# Designing a nanobody against YazB

The target was YazB, a helix-turn-helix transcriptional regulator from Bacillales, and the binder was a 117-residue nanobody. Residues are numbered sequentially along each chain, with no antibody numbering scheme.

Target sequence: MEKFDLAPRIRAFRKLKGYTQTELAEKMGVSVSIIGAIERGTRHADAKTLNRIAEVLGLDPDEIGTPGSARKEWNS

Starting nanobody: QVQLAESGGGLVQPGGSLRLSCSASGGFSSLLLVGWYRQAPGKQRELVASILLISGSITNYADSVKGRFTISRDNVEKRVYLEMNNLKPEDTAVYYCNAYDDRGDYWGQGTQVTVSS

The predicted pose of the binder on its target:
Amino acid sequence: MEKFDLAPRIRAFRKLKGYTQTELAEKMGVSVSIIGAIERGTRHADAKTLNRIAEVLGLDPDEIGTPGSARKEWNS
Amino acid sequence: QVQLAESGGGLVQPGGSLRLSCSASGGFSSLLLVGWYRQAPGKQRELVASILLISGSITNYADSVKGRFTISRDNVEKRVYLEMNNLKPEDTAVYYCNAYDDRGDYWGQGTQVTVSS
């Protein structure tokens, strides 16, 4: 049970926009290894990093940073 | 382990329409994202359209299909669709459904779409 679903959510949003990890890293100005570690959950993404990811992906930071409260329509 | 199945492919004339369907064993309840990809002979697999299942049906489309293709979900039938209109020969490819959850990616076997006169 993951109290903190951030890593798979970040990966889902990147995949939604069709970016590879390399493309996201390039637009953020960081190494691809940092993106990989964040998406695996081995590196913490602080608020600054989350805001930058949202900016690059053209998303609202609240959409990325909202753990476990996503709409559950498929479960109805 | 999620198994995906695509349907709806076929041969169609330019300007025609097709609707692809993707189903998942056990439904989509644990999935975060569904995407449609395509691969033409000699080319890399490319994202065509995607829909986020955890946030208000946020969608994305490749530039080459915007305005012609629509991705959607049906919560009653538990399916994700790709409605393809005004098809062109360059849309010819094998189309794959992809799903993602917190454990990994899952792929269907693909369905052939051929647009030819």
């Amino acid at each position: 049970m993951e109290k903190f679903d951030l890593a798979p959510r970040i990966r889902a949003f990147r995949k939604l926009k069709g970016y590879t990890q390399t493309e996201l890293a390039e637009k953020m100005g960081v190494s691809v290894s940092i993106i990989g570690a964040i998406e695996r959950g081995t590196r913490h993404a602080d608020a600054k990093t989350l805001n930058r990811i949202a900016e690059v992906l053209g998303l609202d930071p609240d959409e990325i940073g909202t753990p476990g409260s996503a709409r559950k329509e498929w479960n109805s | 382990q999620v198994q995906l199945a695509e349907s709806g492919g076929g041969l169609v004339q330019p300007g025609g329409s097709l609707r692809l369907s993707c189903s998942a064993s056990g439904g989509f309840s644990s999935l975060l994202l569904v995407g449609w990809y395509r691969q033409a002979p000699g080319k890399q697999r490319e994202l065509v359209a995607s829909i986020l299942l955890i946030s208000g049906s946020i969608t994305n489309y490749a530039d080459s299909v915007k305005g012609r293709f629509t991705i959607s979900r049906d919560n009653v039938e538990k399916r994700v669709y790709l409605e393809m209109n005004n098809l062109k020969p360059e849309d010819t490819a094998v189309y794959y459904c992809n799903a993602y959850d917190d454990r990994g990616d899952y792929w269907g076997q693909g369905t052939q779409v051929t647009v030819s006169s």

The starting design sat along a target helix carrying P8, R9, R11, A12, F13, K15, L16 and K17. The nanobody's L32 and L33 in CDR1, L52, I54 and I58 in CDR2, and Y100 in CDR3 lay against that helix. Its S50 and N60 hydrogen-bonded to the backbone of target L16, and its D105 formed salt bridges with target R11 and K15. Off to one side, nanobody F28, L53 and R73 touched target W74.

Every structure and binding effect here is a computer prediction, presumably a reasonable guess, and none was measured. Each design was made from the best one so far, called the reference, and all changes were to the nanobody.

1. I51V+L52K+I54V changed CDR2, where I51 grazed target L16, L52 rested on A12, F13 and L16, and I54 touched R9. The thing to know about this trio is that it greatly weakened the predicted interaction. The nanobody could not be placed reliably. Lysine on a hydrophobic patch of an already basic helix is a plausible culprit, though it was not tested alone.

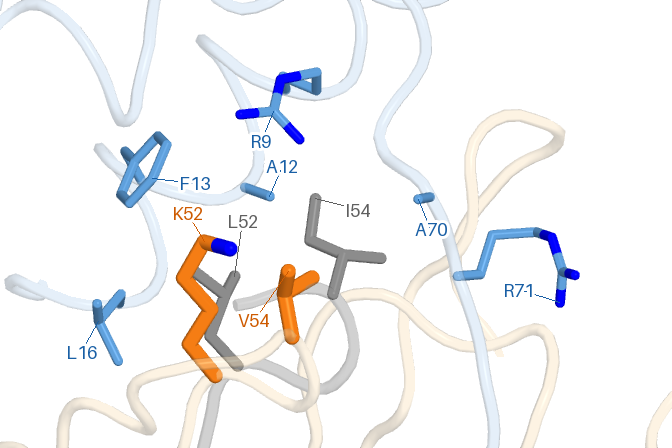
L52K and I54V near target R9, A12, F13 and L16, with old side chains in gray, new ones in orange and target residues in blue. In every panel, a dashed line is a polar contact in that particular model; some don't hold up in repeat predictions, and the text doesn't count them.

2. S50F+I54D+D105L replaced the serine bonded to target L16, the isoleucine against R9 and the aspartate paired with R11 and K15. Against the reference, predicted binding was far weaker. No trustworthy arrangement emerged. Phenylalanine cannot make serine's side-chain hydrogen bond and leucine cannot form salt bridges, so either loss may have mattered.

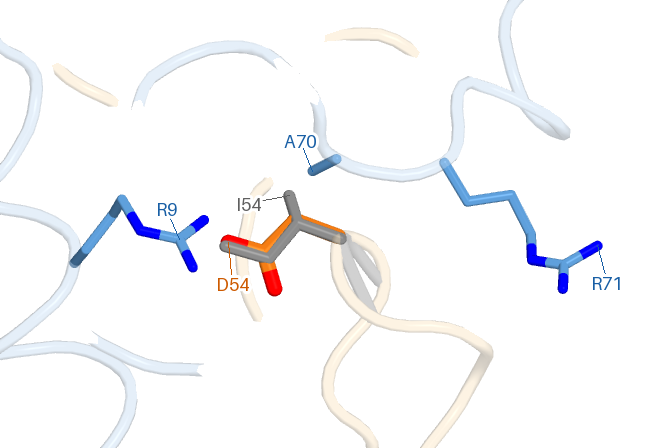
I54D, laid onto the earlier design's pose, near target R9, A70 and R71.

3. S30N+D102E changed CDR1's S30, which had no lasting contact, and CDR3's D102, which touched target P8. In this variant, modelled recognition of the target was better, and it became the reference. N30 and the backbone of S29 hydrogen-bonded to target K3, while E102 reached F4 as well as P8, despite the like-charged D5 nearby. The longer side chains probably helped engage the target's N-terminal loop, though their shares are unknown.

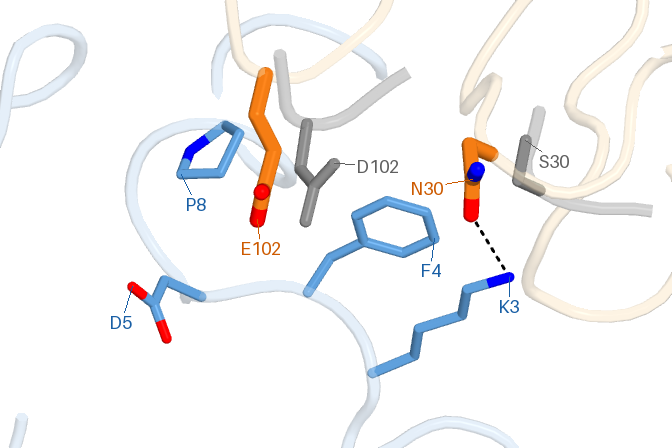
S30N and D102E with target K3, F4, D5 and P8.

4. L33V shortened a CDR1 residue lying against target K15 and L16. This change strengthened the predicted interaction and was carried forward. V33 kept those neighbours and added A12. Nanobody N98 gained a hydrogen bond to target K15, although L32 lost touch with R9. The smaller side chain may have let the helix settle closer.

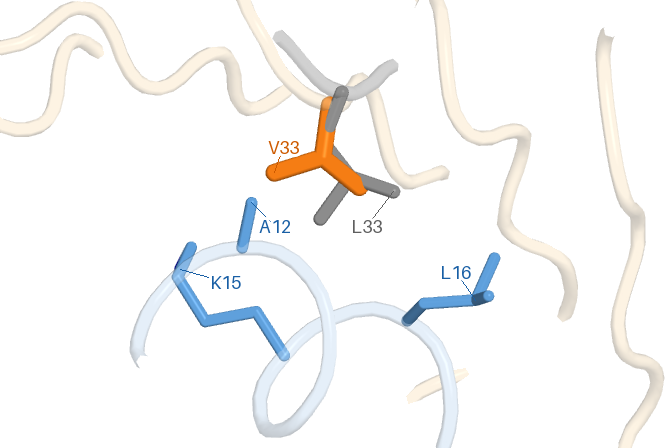
L33V with target A12, K15 and L16.

5. N30S+V33L+I58T restored two starting residues and changed CDR2's I58. N30 had bonded to target K3, V33 had touched A12, K15 and L16, and I58 had rested on L16. Compared with the reference, binding was expected to be far weaker. The K3 bond and A12 contact disappeared, while T58 still met L16. Undoing earlier changes probably explains some of the drop, leaving threonine's part unclear.

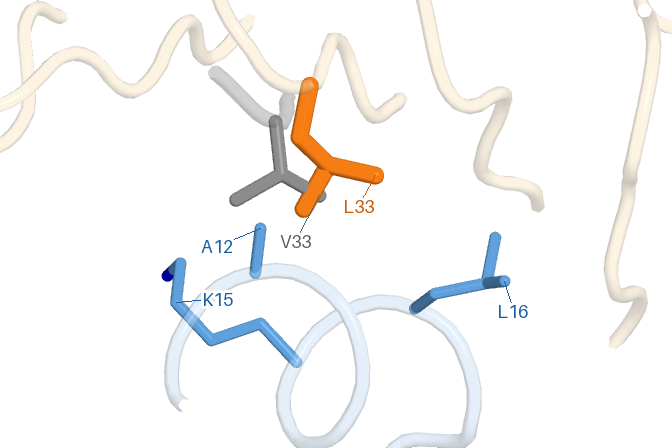
V33L with target A12, K15 and L16.

6. N30F put an aromatic ring in place of the asparagine bonded to target K3. Predicted recognition was much poorer. F30 found no stable partner, and nanobody L32, I54 and E102 all lost target F4. Removing the polar link to K3 may have loosened the whole N-terminal loop.

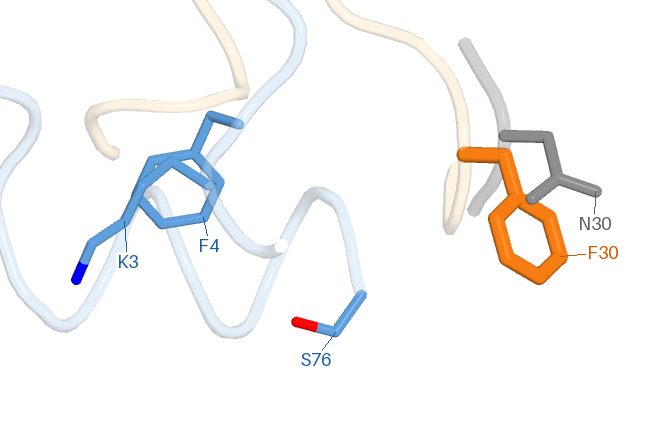
N30F with target K3, F4 and S76.

7. D105P replaced the CDR3 aspartate that paired with target R11 and K15. The change sharply weakened the modelled interaction. The complex had no dependable structure. Lost charge pairing is a likely reason, although proline could also have distorted CDR3.

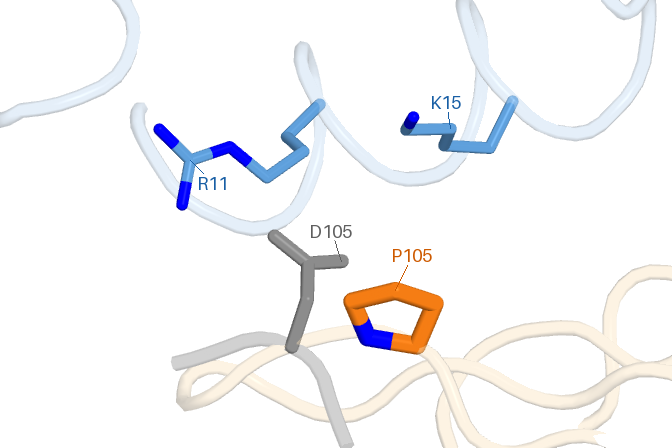
D105P with target R11 and K15.

8. S29D changed a CDR1 residue whose backbone hydrogen-bonded to target K3. Beside the reference, predicted binding was about equivalent, and the change was not kept. D29 made the same backbone bond, suggesting that the added charge contributed little even near a lysine.

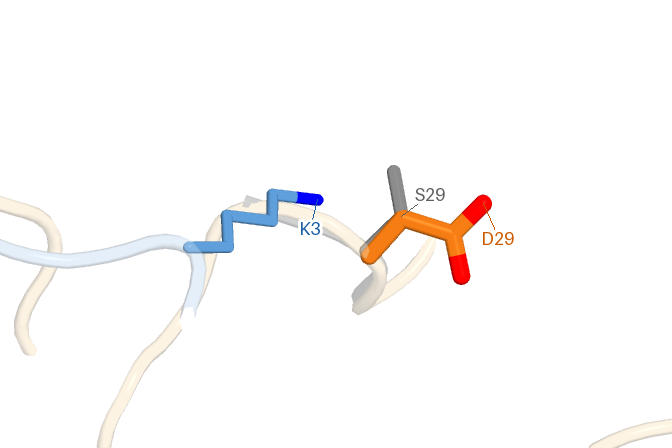
S29D with target K3.

9. L52Y+I58V+Y100R changed the two CDR2 residues flanking target L16, along with the CDR3 tyrosine spanning P8, R11, A12 and K15. Computed recognition was far poorer, and no convincing binding position was found. Tyrosine may have crowded position 52, and arginine at 100 would have faced two positive residues, but these effects could not be separated.

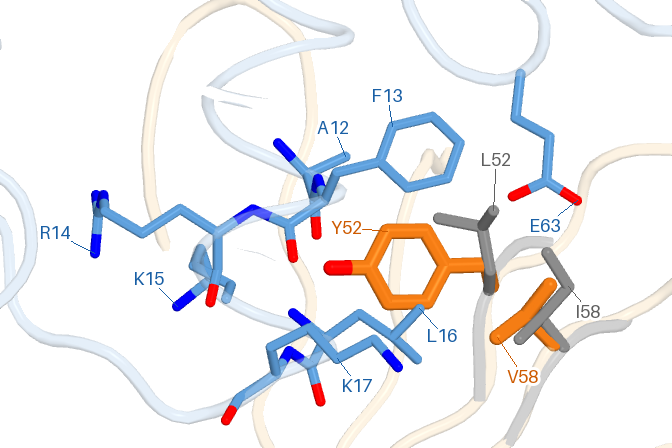
L52Y and I58V, laid onto the earlier design's pose, near target A12, F13, L16, K17 and E63.

10. L32F+D105T changed the CDR1 leucine touching target F4, P8 and A12, and the aspartate paired with R11 and K15. The point about this pair is that it greatly weakened the predicted interaction. F32 retained only F4, and T105 offered just a hydrogen bond to K15. Nanobody I58 gained target E63, but the N30 and N98 hydrogen bonds were lost. Poorer fit and missing charge probably both contributed.

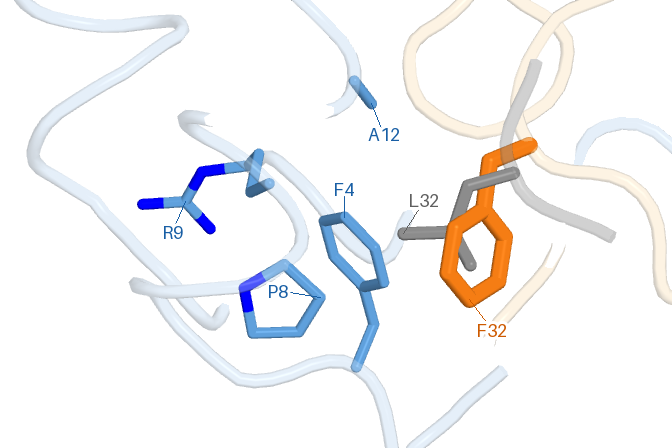
L32F with target F4, P8, R9 and A12.

11. I54F+S55G+G56S rewrote a stretch of CDR2. I54 had touched target F4 and R9, S55 had hydrogen-bonded to R9, and G56 had no regular partner. Against the reference, predicted binding was stronger, so all three changes were kept. F54 extended to target A12 and F13, and S56 hydrogen-bonded to E63, while G55 gave up the R9 bond. Nanobody L32 regained R9 and I58 reached E63. Broader hydrophobic coverage and the new polar contact plausibly outweighed the loss, though no change earned the credit alone.

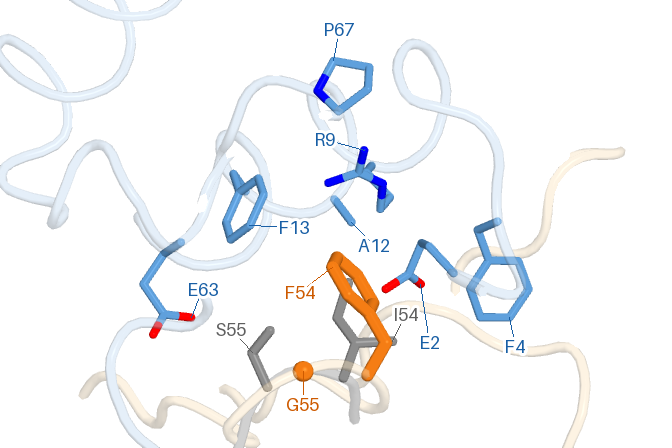
I54F and S55G with target F4, R9, A12, F13 and E63.

12. S29T+F54W changed the serine whose backbone bonded to target K3 and the ring covering F4, R9, A12 and F13. In this variant, modelled recognition was much poorer. The nanobody moved, with W54 trading target F4 for P67 and other residues drifting onto W74. The bonds to K3 and E63 were lost. Tryptophan may have been too large, though T29 could share the blame.

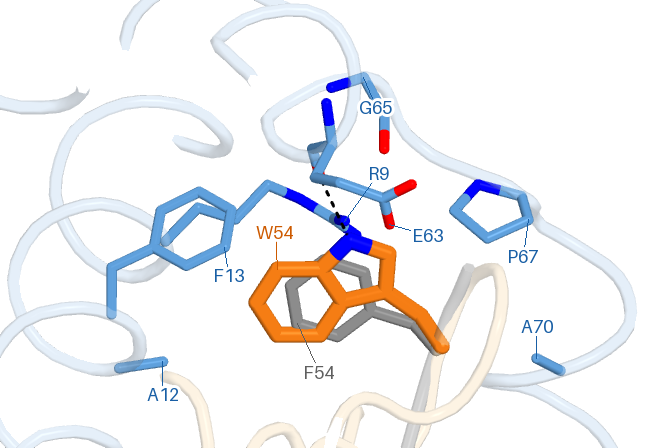
F54W, with the old binder laid onto the new pose, near target R9, A12, F13 and P67.

13. L52N+S56D+E102L changed the leucine on target A12, F13 and L16, the serine bonded to E63, and the glutamate against F4 and P8. Together they severely weakened the predicted interaction. N52 only brushed L16, D56 had no consistent partner, and L102 kept only P8. Asparagine likely suited the hydrophobic patch poorly, and aspartate may have repelled E63. Any relief from removing the charge near target D5 was not enough.

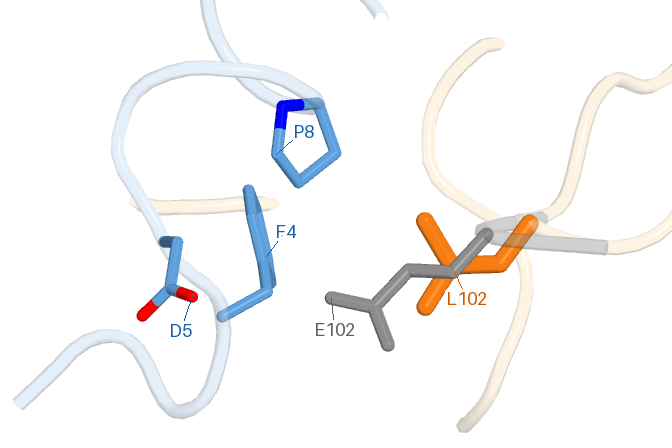
E102L with target F4, D5 and P8.

14. N30T+L31G+L52G changed two CDR1 residues and the leucine covering target A12, F13 and L16. By now N30 only skimmed target K3 and F4, and L31 skimmed F4. Relative to the reference, expected binding was far weaker. T30 and G31 lay loosely by target W74, G52 hardly reached L16, and nanobody L32 lost F4 and R9. Stripping away the side chain at 52 probably left a gap, and glycine may also have loosened CDR1.

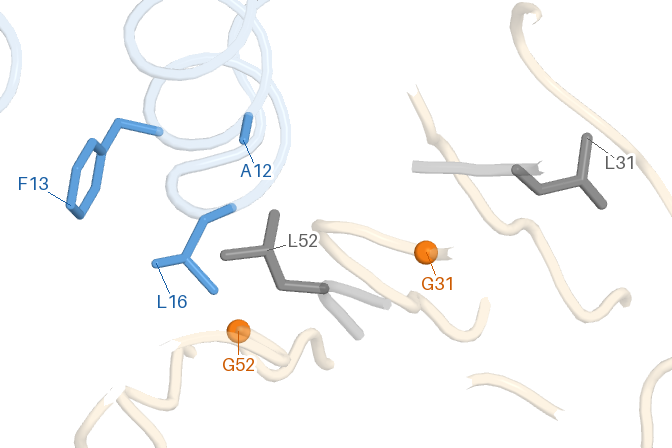
L52G and L31G with target A12, F13 and L16.

15. I51L+F54S+D105V changed a residue at the fringe of target L16, the ring over F4, R9, A12 and F13, and the partner of R11 and K15. Predicted recognition was far poorer. L51 stayed peripheral, while S54 and V105 made only glancing contact with R9 and K15, respectively. Losing both a broad hydrophobic contact and the salt bridges is the likely explanation.

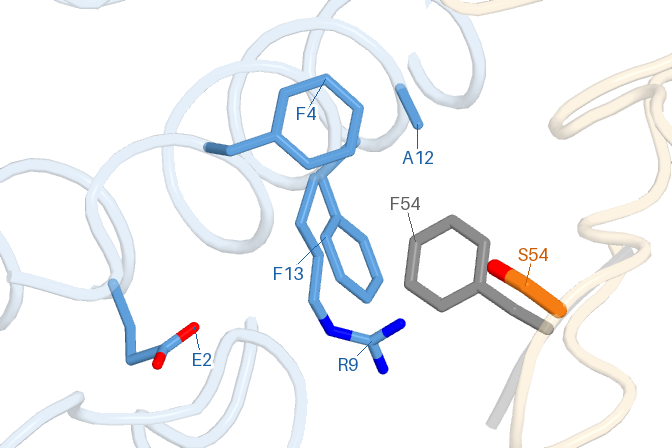
F54S with target F4, R9, A12 and F13.

16. L52F enlarged the leucine resting on target A12, F13 and L16. The thing to know about L52F is that it greatly weakened the modelled interaction. F52 touched the same residues, but the nanobody shifted, its F54 lost A12 and F13, and its S56 lost E63. The extra bulk apparently displaced its neighbours, so hydrophobicity alone did not seem sufficient here.

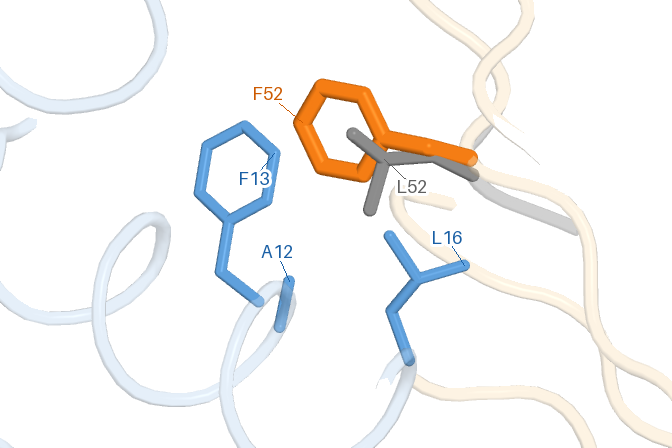
L52F with target A12, F13 and L16.

17. N30L+L32W changed the asparagine lightly touching target K3 and F4, and the leucine against F4, P8, R9 and A12. Versus the reference, predicted binding was much weaker. The nanobody repositioned toward target W74. L30 held no contact, W32 lost F4, and F54 lost F4 and A12. As with F32 earlier, a large ring may have fitted badly, though neither was tested alone.

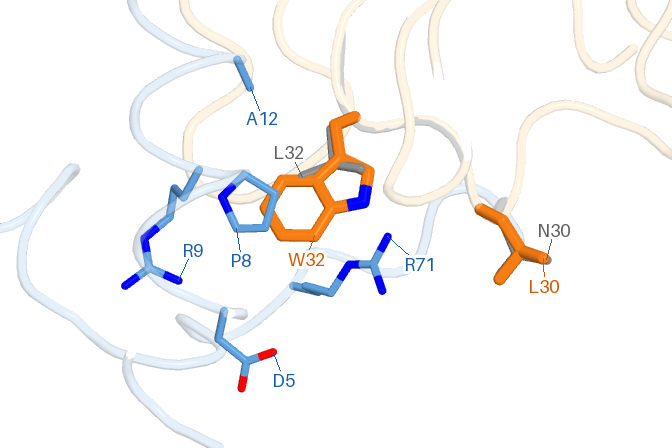
L32W and N30L, with the old binder laid onto the new pose, near target P8, R9 and A12.

18. L31I+S56F+Y100N changed the leucine grazing target F4, the serine bonded to E63, and the tyrosine across P8, R11, A12 and K15. Computed recognition was poorer. I31 made no lasting contact, F56 leaned on E63 without the hydrogen bond, and N100 kept only K15. Nanobody L32 also lost R9 and A12. Reduced coverage of the helix probably contributed.

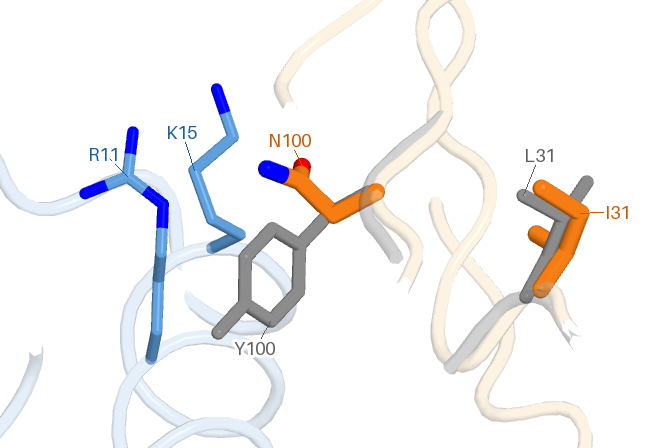
Y100N and L31I, with the old binder laid onto the new pose, near target R11 and K15.

19. S50F replaced only the CDR2 serine that touched target L16 and bonded to its backbone. This change drastically weakened the predicted interaction, leaving no credible placement. The result echoed design 2 and suggests that a bulky ring without a hydroxyl does not suit this spot.

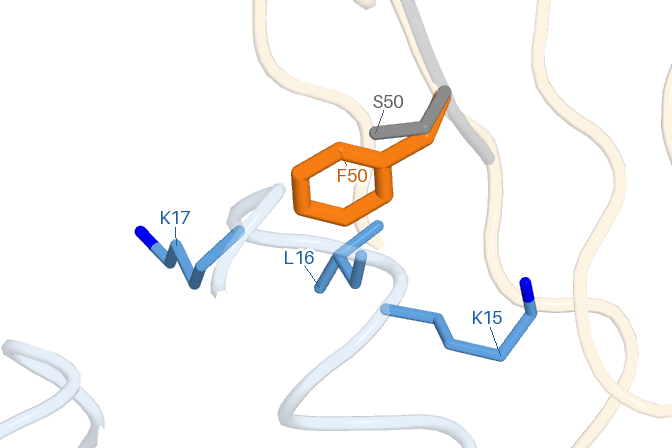
S50F, laid onto the earlier design's pose, near target K15, L16 and K17.

The best overall was design 11, carrying S30N+L33V+I54F+S55G+G56S+D102E. It was predicted to bind far better than the starting nanobody, with a confidently modelled interface.

Final nanobody: QVQLAESGGGLVQPGGSLRLSCSASGGFSNLLVVGWYRQAPGKQRELVASILLFGSSITNYADSVKGRFTISRDNVEKRVYLEMNNLKPEDTAVYYCNAYDERGDYWGQGTQVTVSS

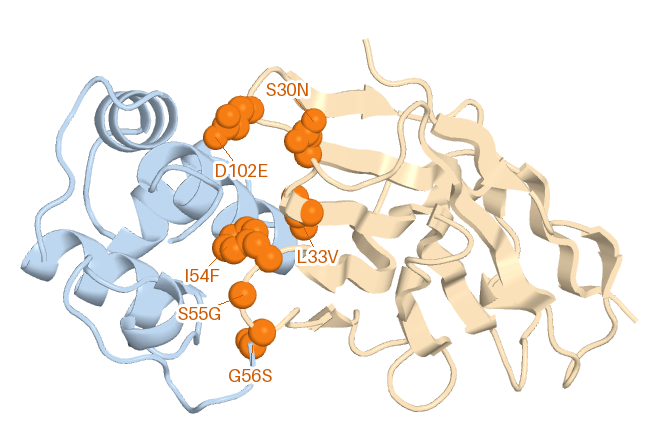
The final complex, with the target in pale blue, the binder in pale orange and side chains that differ from the start as orange spheres.

The predictions favor a binder that covers YazB's helix from P8 to L16 with hydrophobic side chains of the right size. In this nanobody, that meant leucine at 32 and 52, valine at 33, phenylalanine at 54 and tyrosine at 100. Single changes supported V33 and L52 directly, while the others rest on combined changes.

Around that core, the predictions favor aspartate at 105 for target R11 and K15, and a small hydrogen-bonding serine at 50 for the L16 backbone, which the untested N60 also held. At the edges, S56 met target E63, while N30 and E102 arrived together with a better hold on K3 and F4. The things to avoid are bulky rings at 30, 50 and 52, and probably also rings at 32, tryptophan at 54, small or polar residues on the A12 and F13 patch, and loss of the negative charge at 105.